A tyrosine sits on a strand of the Brevibacillus protein YlqD, near a helix that mixes alanines, valine and leucine with charged side chains. This is the site a nanobody addresses here. Every structure and change in binding below is a computed prediction, not an experimental observation.

The target sequence: MLTIYRSVQVKIIMTEAARAVLVDQYQRQIQQQKDEWQRWQFQAKKILADAKKKSAERYSLAQEKIAREERQRQEKLENLQYQLLQAEKLPIGSELDYQTVQSPVNIQVGDVWDEIMAGTEILIKDGRVHEIRQRT

The starting nanobody: QVQLQESGGGLVQPGGSLRLSCAASGSTSSIRVMGWYRQVPGKERELVATITVGGNTTFADSARGRFTISRGNAKNTVYLQMNNLKPEDTAVYYCWSAHAGSLAKITWGQGTQVTVSS

The two are predicted to dock like this:
Amino acid sequence: MLTIYRSVQVKIIMTEAARAVLVDQYQRQIQQQKDEWQRWQFQAKKILADAKKKSAERYSLAQEKIAREERQRQEKLENLQYQLLQAEKLPIGSELDYQTVQSPVNIQVGDVWDEIMAGTEILIKDGRVHEIRQRT
Amino acid sequence: QVQLQESGGGLVQPGGSLRLSCAASGSTSSIRVMGWYRQVPGKERELVATITVGGNTTFADSARGRFTISRGNAKNTVYLQMNNLKPEDTAVYYCWSAHAGSLAKITWGQGTQVTVSS
Repeated sequence: MLTIYRSVQVKIIMTEAARAVLVDQYQRQIQQQKDEWQRWQFQAKKILADAKKKSAERYSLAQEKIAREERQRQEKLENLQYQLLQAEKLPIGSELDYQTVQSPVNIQVGDVWDEIMAGTEILIKDGRVHEIRQRT
Repeated sequence: QVQLQESGGGLVQPGGSLRLSCAASGSTSSIRVMGWYRQVPGKERELVATITVGGNTTFADSARGRFTISRGNAKNTVYLQMNNLKPEDTAVYYCWSAHAGSLAKITWGQGTQVTVSS
């Protein structure tokens, strides 16, 4: 007999309480991203001014770098806004992937590998284990 | 660690009012959402109301229009004002809190009994 570890998927059952937490988390991330963007804009102006004093080539390179950074930050903000909208629409009772934990299992010669590694899921509802589901 | 203490439960006649209080103590700075659940014996707990740090509120259909939820000035206390109480509002009322960064970490109070009968 040998003990090995397998992954167990932990899921959250959507409730109105869980929705309130999830929406709050995305709203905070959106605000944090907006604040970081505002601070970065001041730095970008200084970078451009310094580059312009050195050469036209340096100025052009700085503009390109700044444009890339702006696109990346805008994409991140748009993704967070989309995730917020999806969180607001999720039906009550929906199952969200939350984390993976490890669980020991004993194996013996002759065991069917796929049956041993068949998944177990833990469903959490409002901070309590609601169901332990075996997948077949 | 956060600890929650409910108060304000009791016996009231139909049509009456009660105000429940929930005081949070301990490591309260990570609290993002607080609210109330209730439980009738033999049934699962059900949501009554939530309030976020930002002041956003939600209510179960059975509570909407009759109940109000608010935070105290120190923001470690949450109040549930229950008006026009009905016999079906009889339950143990639990305060709960949720914390930053975790959908799975919910702190529960010990509960306060509300009984609505003549």

Numbering runs sequentially along each chain, without an antibody scheme. All mutations are in the nanobody, and each design is built on and compared with the baseline, the best design so far.

## Design 1: T52S+S102D

Is the interaction with the target likely to be reinforced by T52S+S102D? Yes, likely reinforced.

In CDR3, S102 only grazes the target's V21, Q25 and Y98, whereas aspartate hydrogen-bonds to Y98. A carboxylate suits a tyrosine hydroxyl, so this may be the source of the gain. Nearby, the nanobody's L103 also reaches target A18. Position 52 in CDR2 stays marginal to target D24. Both mutations enter the baseline.

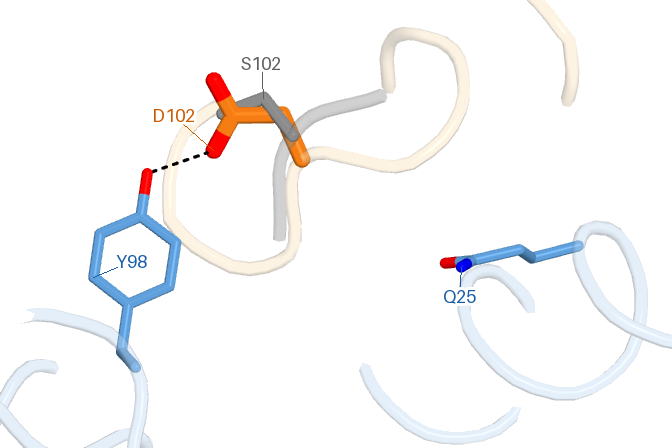
S102D beside target Q25 and Y98, with the old side chain gray, the new one orange and target residues blue. Only one of the repeated predictions is pictured each time, with dashes for its possible hydrogen bonds; the text counts only contacts that most of the models share.

## Design 2: S52F+I106V

How does S52F+I106V change binding to the target? It erodes predicted binding.

Phenylalanine settles against target A20 and D24, but the shorter valine in CDR3 gives up target A17, keeping D126. The nanobody's V33, T50 and N56 also lose contacts with the helix. The ring may displace its neighbors, or valine may leave a gap.

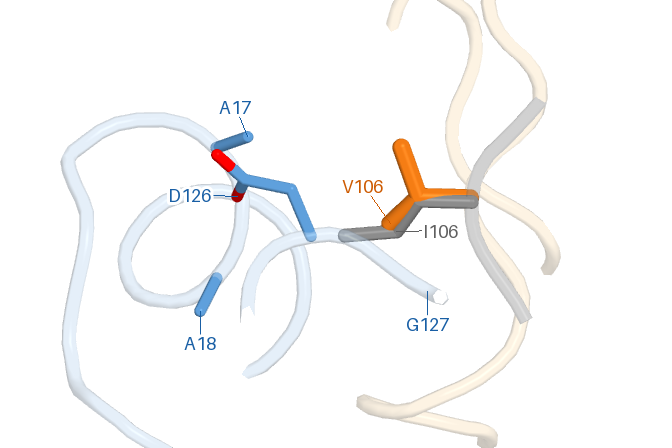
I106V with target A17, A18, D126 and G127.

## Design 3: N56M+I106L

With N56M+I106L, is the nanobody predicted to become less sticky toward the target? No, about equally sticky.

In CDR2, methionine trades a hydrogen bond to target Q27 for simple contact. L106 keeps target D126 but loses A17, as valine does, so that loss need not be costly. The baseline stands.

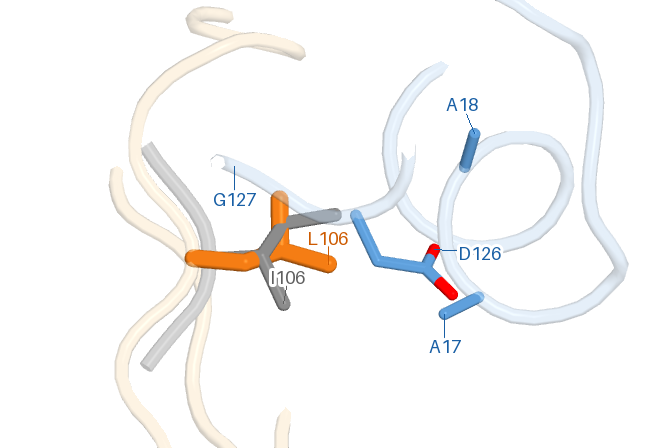
I106L with target A17, A18, D126 and G127.

## Design 4: A98V+A104M

Gain, loss or no change from A98V+A104M? A large predicted loss.

The model cannot place this nanobody reliably, so its new contacts are unknown. In the baseline's CDR3, A104 nestles against target Y98 and I124, while A98 skims target V21. Larger side chains may not fit, though either mutation could be responsible.

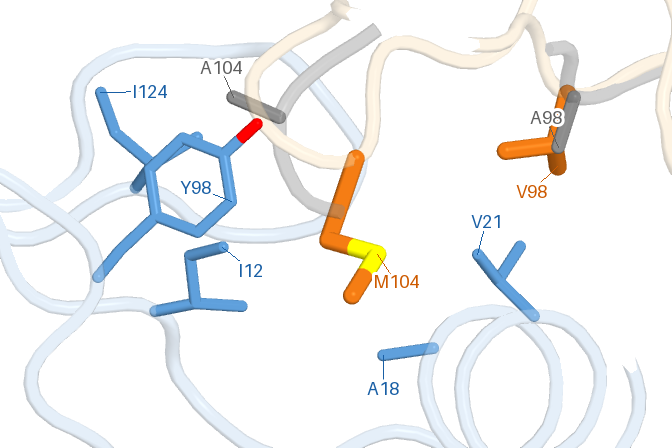
A104M and A98V with target I12, V21, Y98 and I124.

## Design 5: S52H+W96L

What does S52H+W96L do to affinity? It leaves predicted affinity about where it is.

Histidine reaches target D24 and hydrogen-bonds to it. At the base of CDR3, leucine retains little of tryptophan's contact with target A17, and the nanobody's framework Y37 loses its hydrogen bonds to the backbone of target E16 and A17. Gains and losses may cancel, and neither mutation is kept.

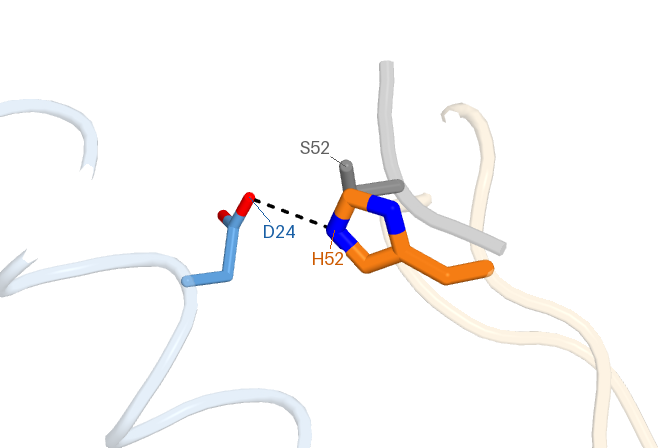
S52H beside target D24.

## Design 6: N56K+A104P

Is N56K+A104P likely to reinforce the interaction? No, it is likely badly undermined.

No dependable bound structure emerges. The mutations replace the asparagine bonded to target Q27 and the alanine against target Y98 and I124. Since design 3 tolerates losing that asparagine, suspicion falls more on proline, which constrains the backbone, although lysine's charge could also matter.

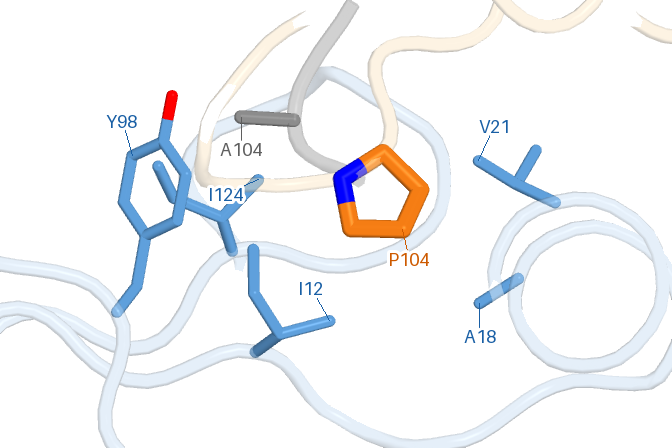
A104P, laid onto the earlier design's pose, with target I12, Y98 and I124.

## Design 7: V33M+W96L

How does binding respond to V33M+W96L? It erodes in the prediction.

In CDR1, V33 lies across target A20, V21 and D24; methionine shifts to A17 and A20. L96 again makes scant contact with target A17, and the nanobody's Y37 again loses its backbone hydrogen bonds. That repeat suggests W96 helps seat the framework against the helix.

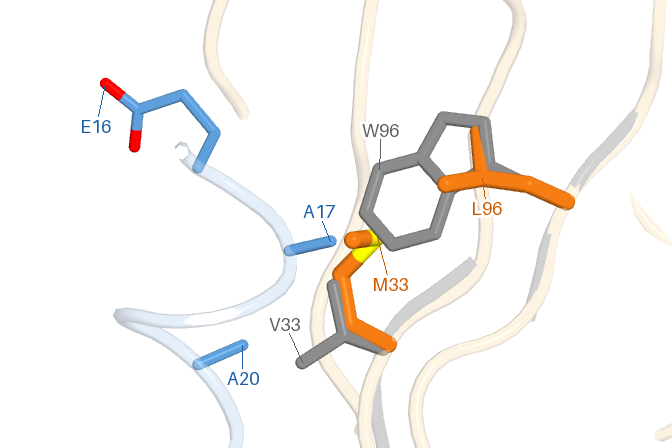
V33M and W96L near target E16, A17 and A20, with the old binder laid onto the new pose.

## Design 8: V33L+T50D

Does V33L+T50D make the nanobody less sticky? No, it is predicted to be about as sticky.

Leucine preserves valine's contacts with target A20, V21 and D24, as suits a similar hydrophobic side chain. In CDR2, aspartate loosens the contact of position 50 with target A20, and the nanobody's N56 loses its bond to target Q27, at no evident net cost. The baseline is unchanged.

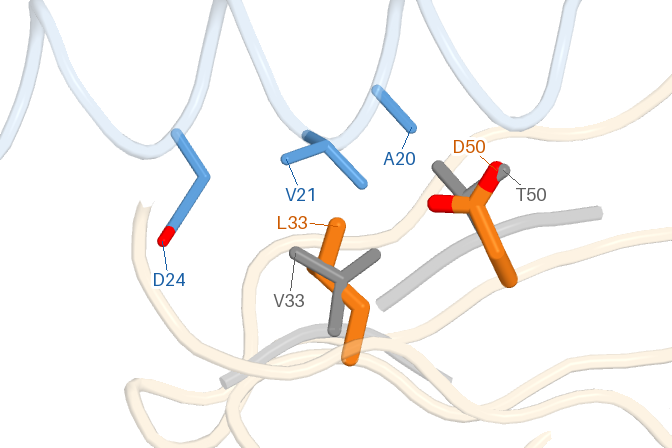
V33L and T50D with target A20, V21 and D24.

## Design 9: S30G+T50S

Is S30G+T50S a gain, a loss or neither? A predicted gain.

Position 30 in CDR1 has no lasting contact with the target before or after, and serine touches target A20 less than threonine does. The contacts do not explain this result. Both mutations join the baseline.

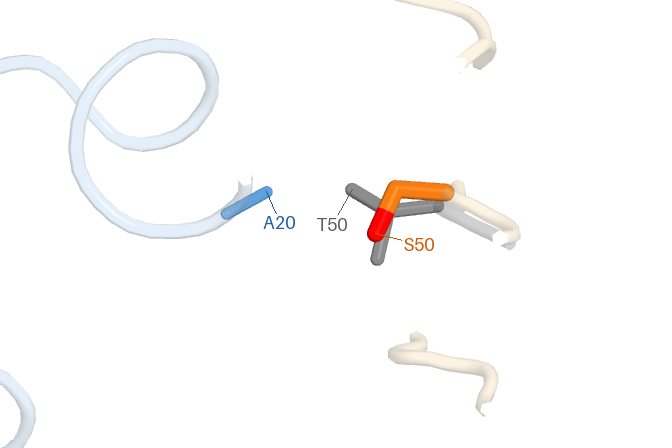
T50S beside target A20.

## Design 10: S52A+I106T

What happens to affinity with S52A+I106T? Predicted affinity falls sharply.

Alanine rests against target D24. Threonine hydrogen-bonds to the backbone of target D126 and G127, but abandons isoleucine's contacts with A17, A18 and D126. Polar bonds may be a poor exchange for a hydrophobic side chain between helix and loop, though S52A could share the blame.

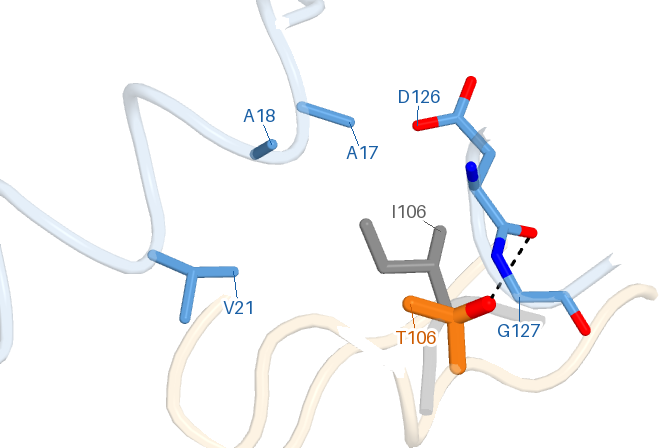
I106T with target A17, A18, D126 and G127.

## Design 11: R32K+V33Y

Should we expect R32K+V33Y to reinforce the interaction? No, it is likely undermined severely.

The prediction settles on no trustworthy arrangement. In the baseline's CDR1, R32 forms a salt bridge with target D24, and V33 lies against target A20 and D24. Lysine keeps the charge, so tyrosine's bulk against the helix seems the likelier problem.

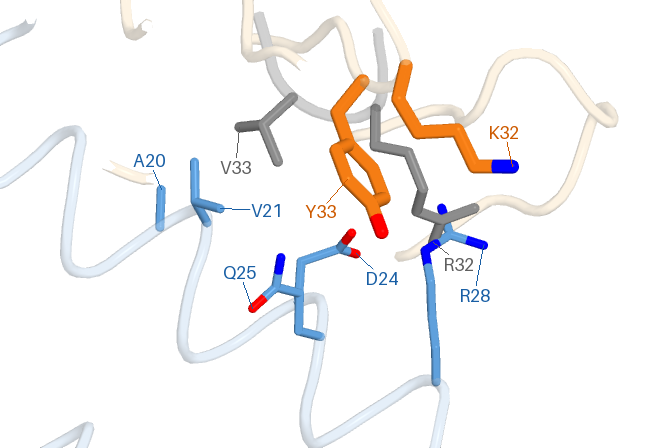
V33Y and R32K with target A20, V21, D24 and R28.

## Design 12: V33W+L103W

What change in binding comes with V33W+L103W? Predicted binding erodes heavily.

Again the nanobody's position is too uncertain to read contacts. The original L103 fits among target I12, A18, V21 and L22, a hydrophobic pocket between strand and helix. Tryptophan may overfill that pocket, crowd the helix at position 33, or both.

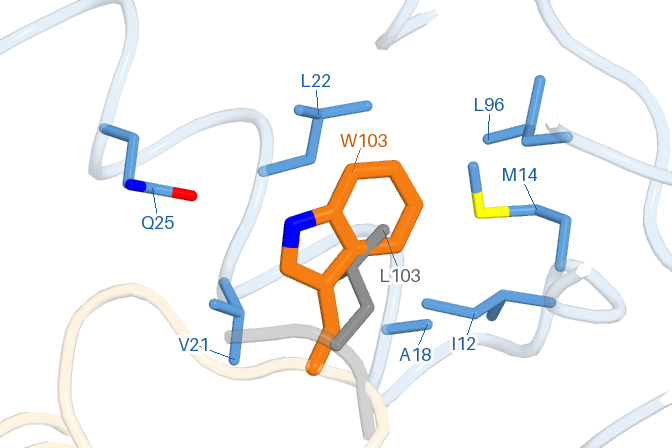
L103W among target I12, A18, V21 and L22.

## Design 13: A98F+D102E

With A98F+D102E, does the nanobody become less sticky? Yes, less sticky in the prediction.

Phenylalanine spreads over target A17, A18 and V21, but the nanobody's L103 loses A18 and its I106 loses A17, as though the ring takes their space. Glutamate keeps aspartate's charge yet loses the hydrogen bond to target Y98, hinting that length matters there.

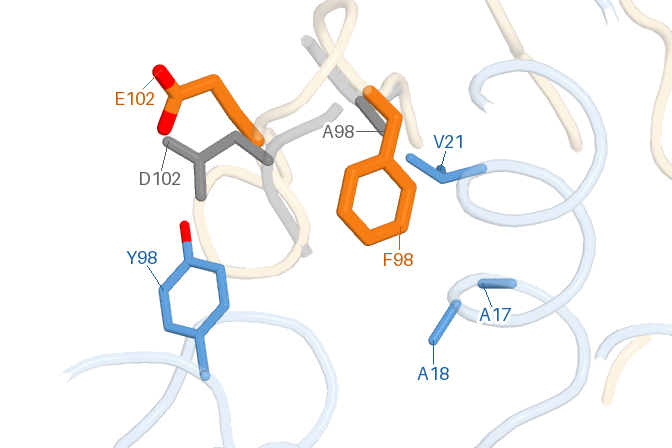
A98F and D102E with target A17, A18, V21 and Y98.

## Design 14: V33I+L103T

Gain, loss or no change from V33I+L103T? A predicted loss.

Isoleucine keeps target A20 and D24 and adds V21. Threonine still meets target I12, A18 and V21 but no longer reaches L22. A shorter, more polar side chain probably fills this oily pocket less well.

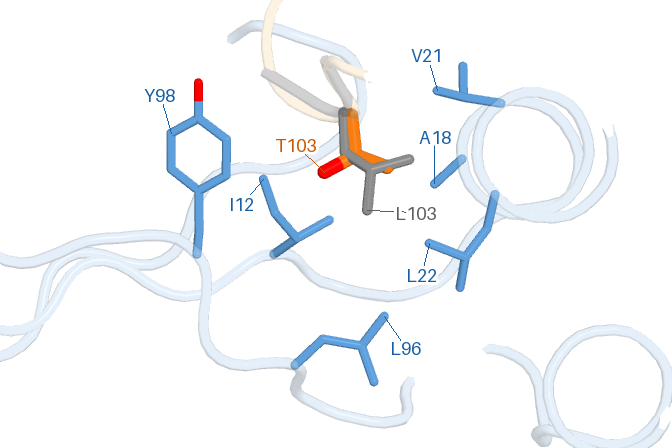
L103T among target I12, A18, V21 and L22.

## Design 15: S50H+L103F

What does S50H+L103F do to affinity? It leaves it essentially alone, by prediction.

Histidine makes fuller contact with target A20. Phenylalanine keeps leucine's partners and adds target Y98, while the nanobody's A104 slips off target I124. The pocket appears to accept this hydrophobic ring, but the baseline stays.

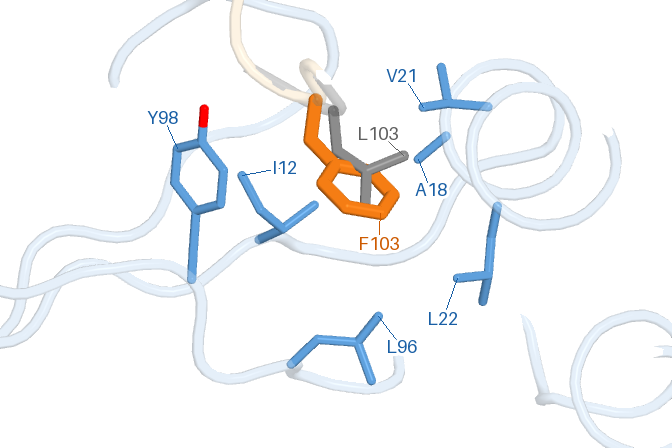
L103F among target I12, A18, V21, L22 and Y98.

## Design 16: S52Q+I106P

Is the interaction likely to be reinforced by S52Q+I106P? No, likely greatly undermined.

The model offers no reliable placement. Glutamine replaces a serine at the fringe of target D24, while proline removes the isoleucine spanning target A17, A18 and D126 and may distort CDR3. With histidine tolerated at 52 in design 5, proline is the stronger suspect.

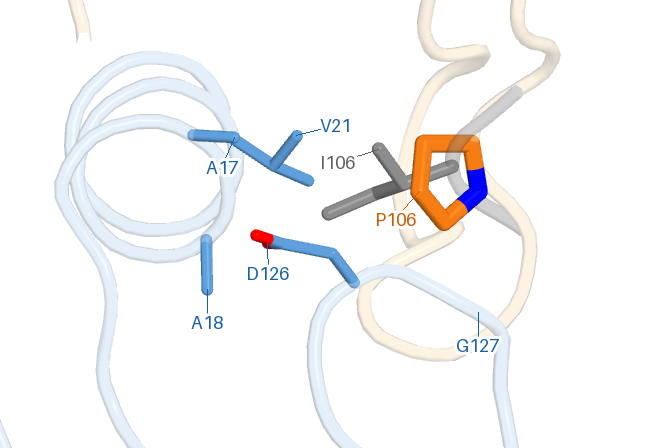
I106P with target A17, A18, D126 and G127.

## Design 17: A98Q+L103H

How does A98Q+L103H change binding? It strongly erodes predicted binding.

The nanobody shifts to a different pose. H103 leaves the pocket, hydrogen-bonding to target Q25 and Q29 and leaning on Y26. Q98 moves from the vicinity of target V21 to target L96 and D97. Polar side chains seem ill suited to the original hydrophobic patch.

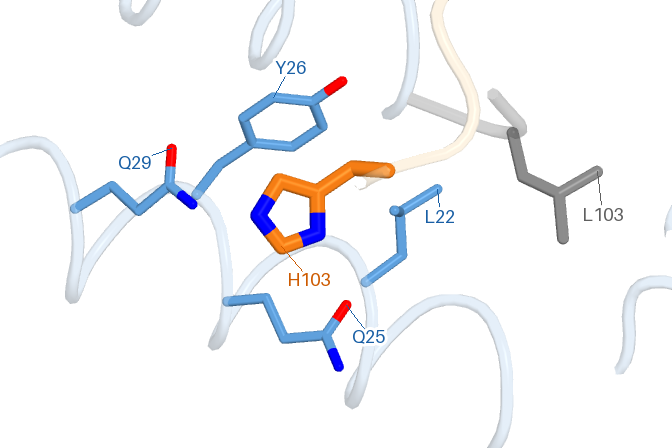
L103H with target L22, Q25, Y26 and Q29, the old binder laid onto the new pose.

## Design 18: R32H+S50Y

With R32H+S50Y, is the nanobody expected to become less sticky? No, stickier.

R32 bridges to target D24 but also holds its positive charge near target R28. Histidine gives up the salt bridge and hydrogen-bonds to R28, plausibly relieving repulsion. Tyrosine rests against target A20. In the framework, R45 gains a salt bridge with target D126, and W108 shifts its packing from D126 to target R128. Both mutations are kept, their separate shares unknown.

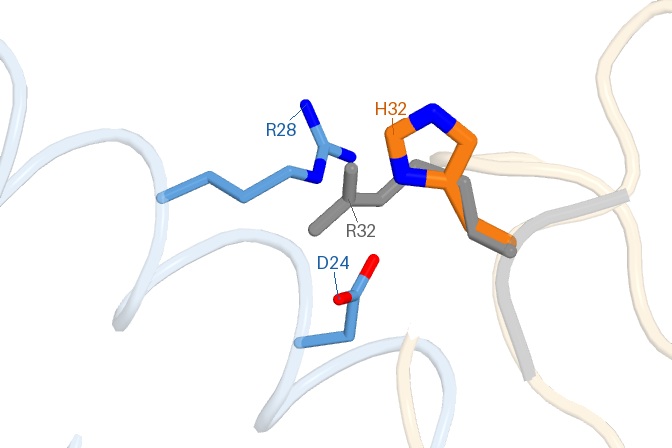
R32H beside target D24 and R28.

## What the target favors

Design 18 is the best overall. It differs from the start by S30G+R32H+T50Y+T52S+S102D and is predicted to bind far better, with moderate confidence in the modelled interface.

Its sequence: QVQLQESGGGLVQPGGSLRLSCAASGSTSGIHVMGWYRQVPGKERELVAYISVGGNTTFADSARGRFTISRGNAKNTVYLQMNNLKPEDTAVYYCWSAHAGDLAKITWGQGTQVTVSS

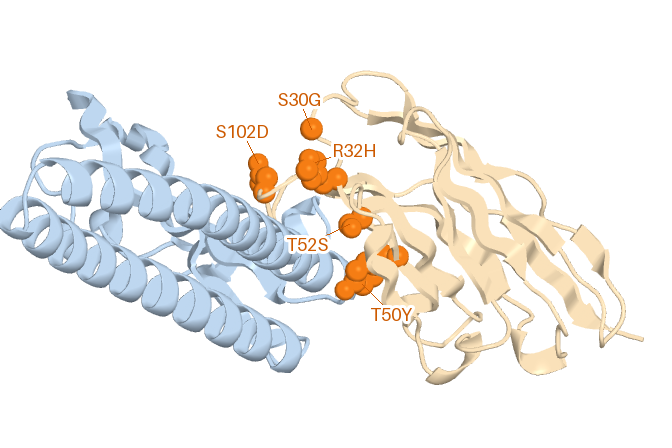
The whole final complex, with the target pale blue, the nanobody pale orange and side chains that differ from the start as orange spheres.

Because mutations come in pairs, preferences at single positions remain inferences. The predictions favor a hydrophobic core from CDR3: leucine or phenylalanine at 103 for the pocket of target I12, A18, V21 and L22, alanine at 104 against target Y98 and I124, and isoleucine or leucine at 106 beside target D126. Along the target's helix, they favor valine or leucine at nanobody position 33 and alanine at 98, with W96 and Y37 against target A17.

Around that core, the favored polar pairings are the nanobody's D102 with target Y98, H32 with target R28 and R45 with target D126. Positions 50 and 56 appear more forgiving, and the best design retains serine at 52.

The predictions argue against large aromatics at 33, bulkier residues at 98 and 104, proline at 104 or 106, tryptophan at 103, and polar replacements at 103 or 106. New hydrogen bonds do not rescue the designs that give up this hydrophobic fit.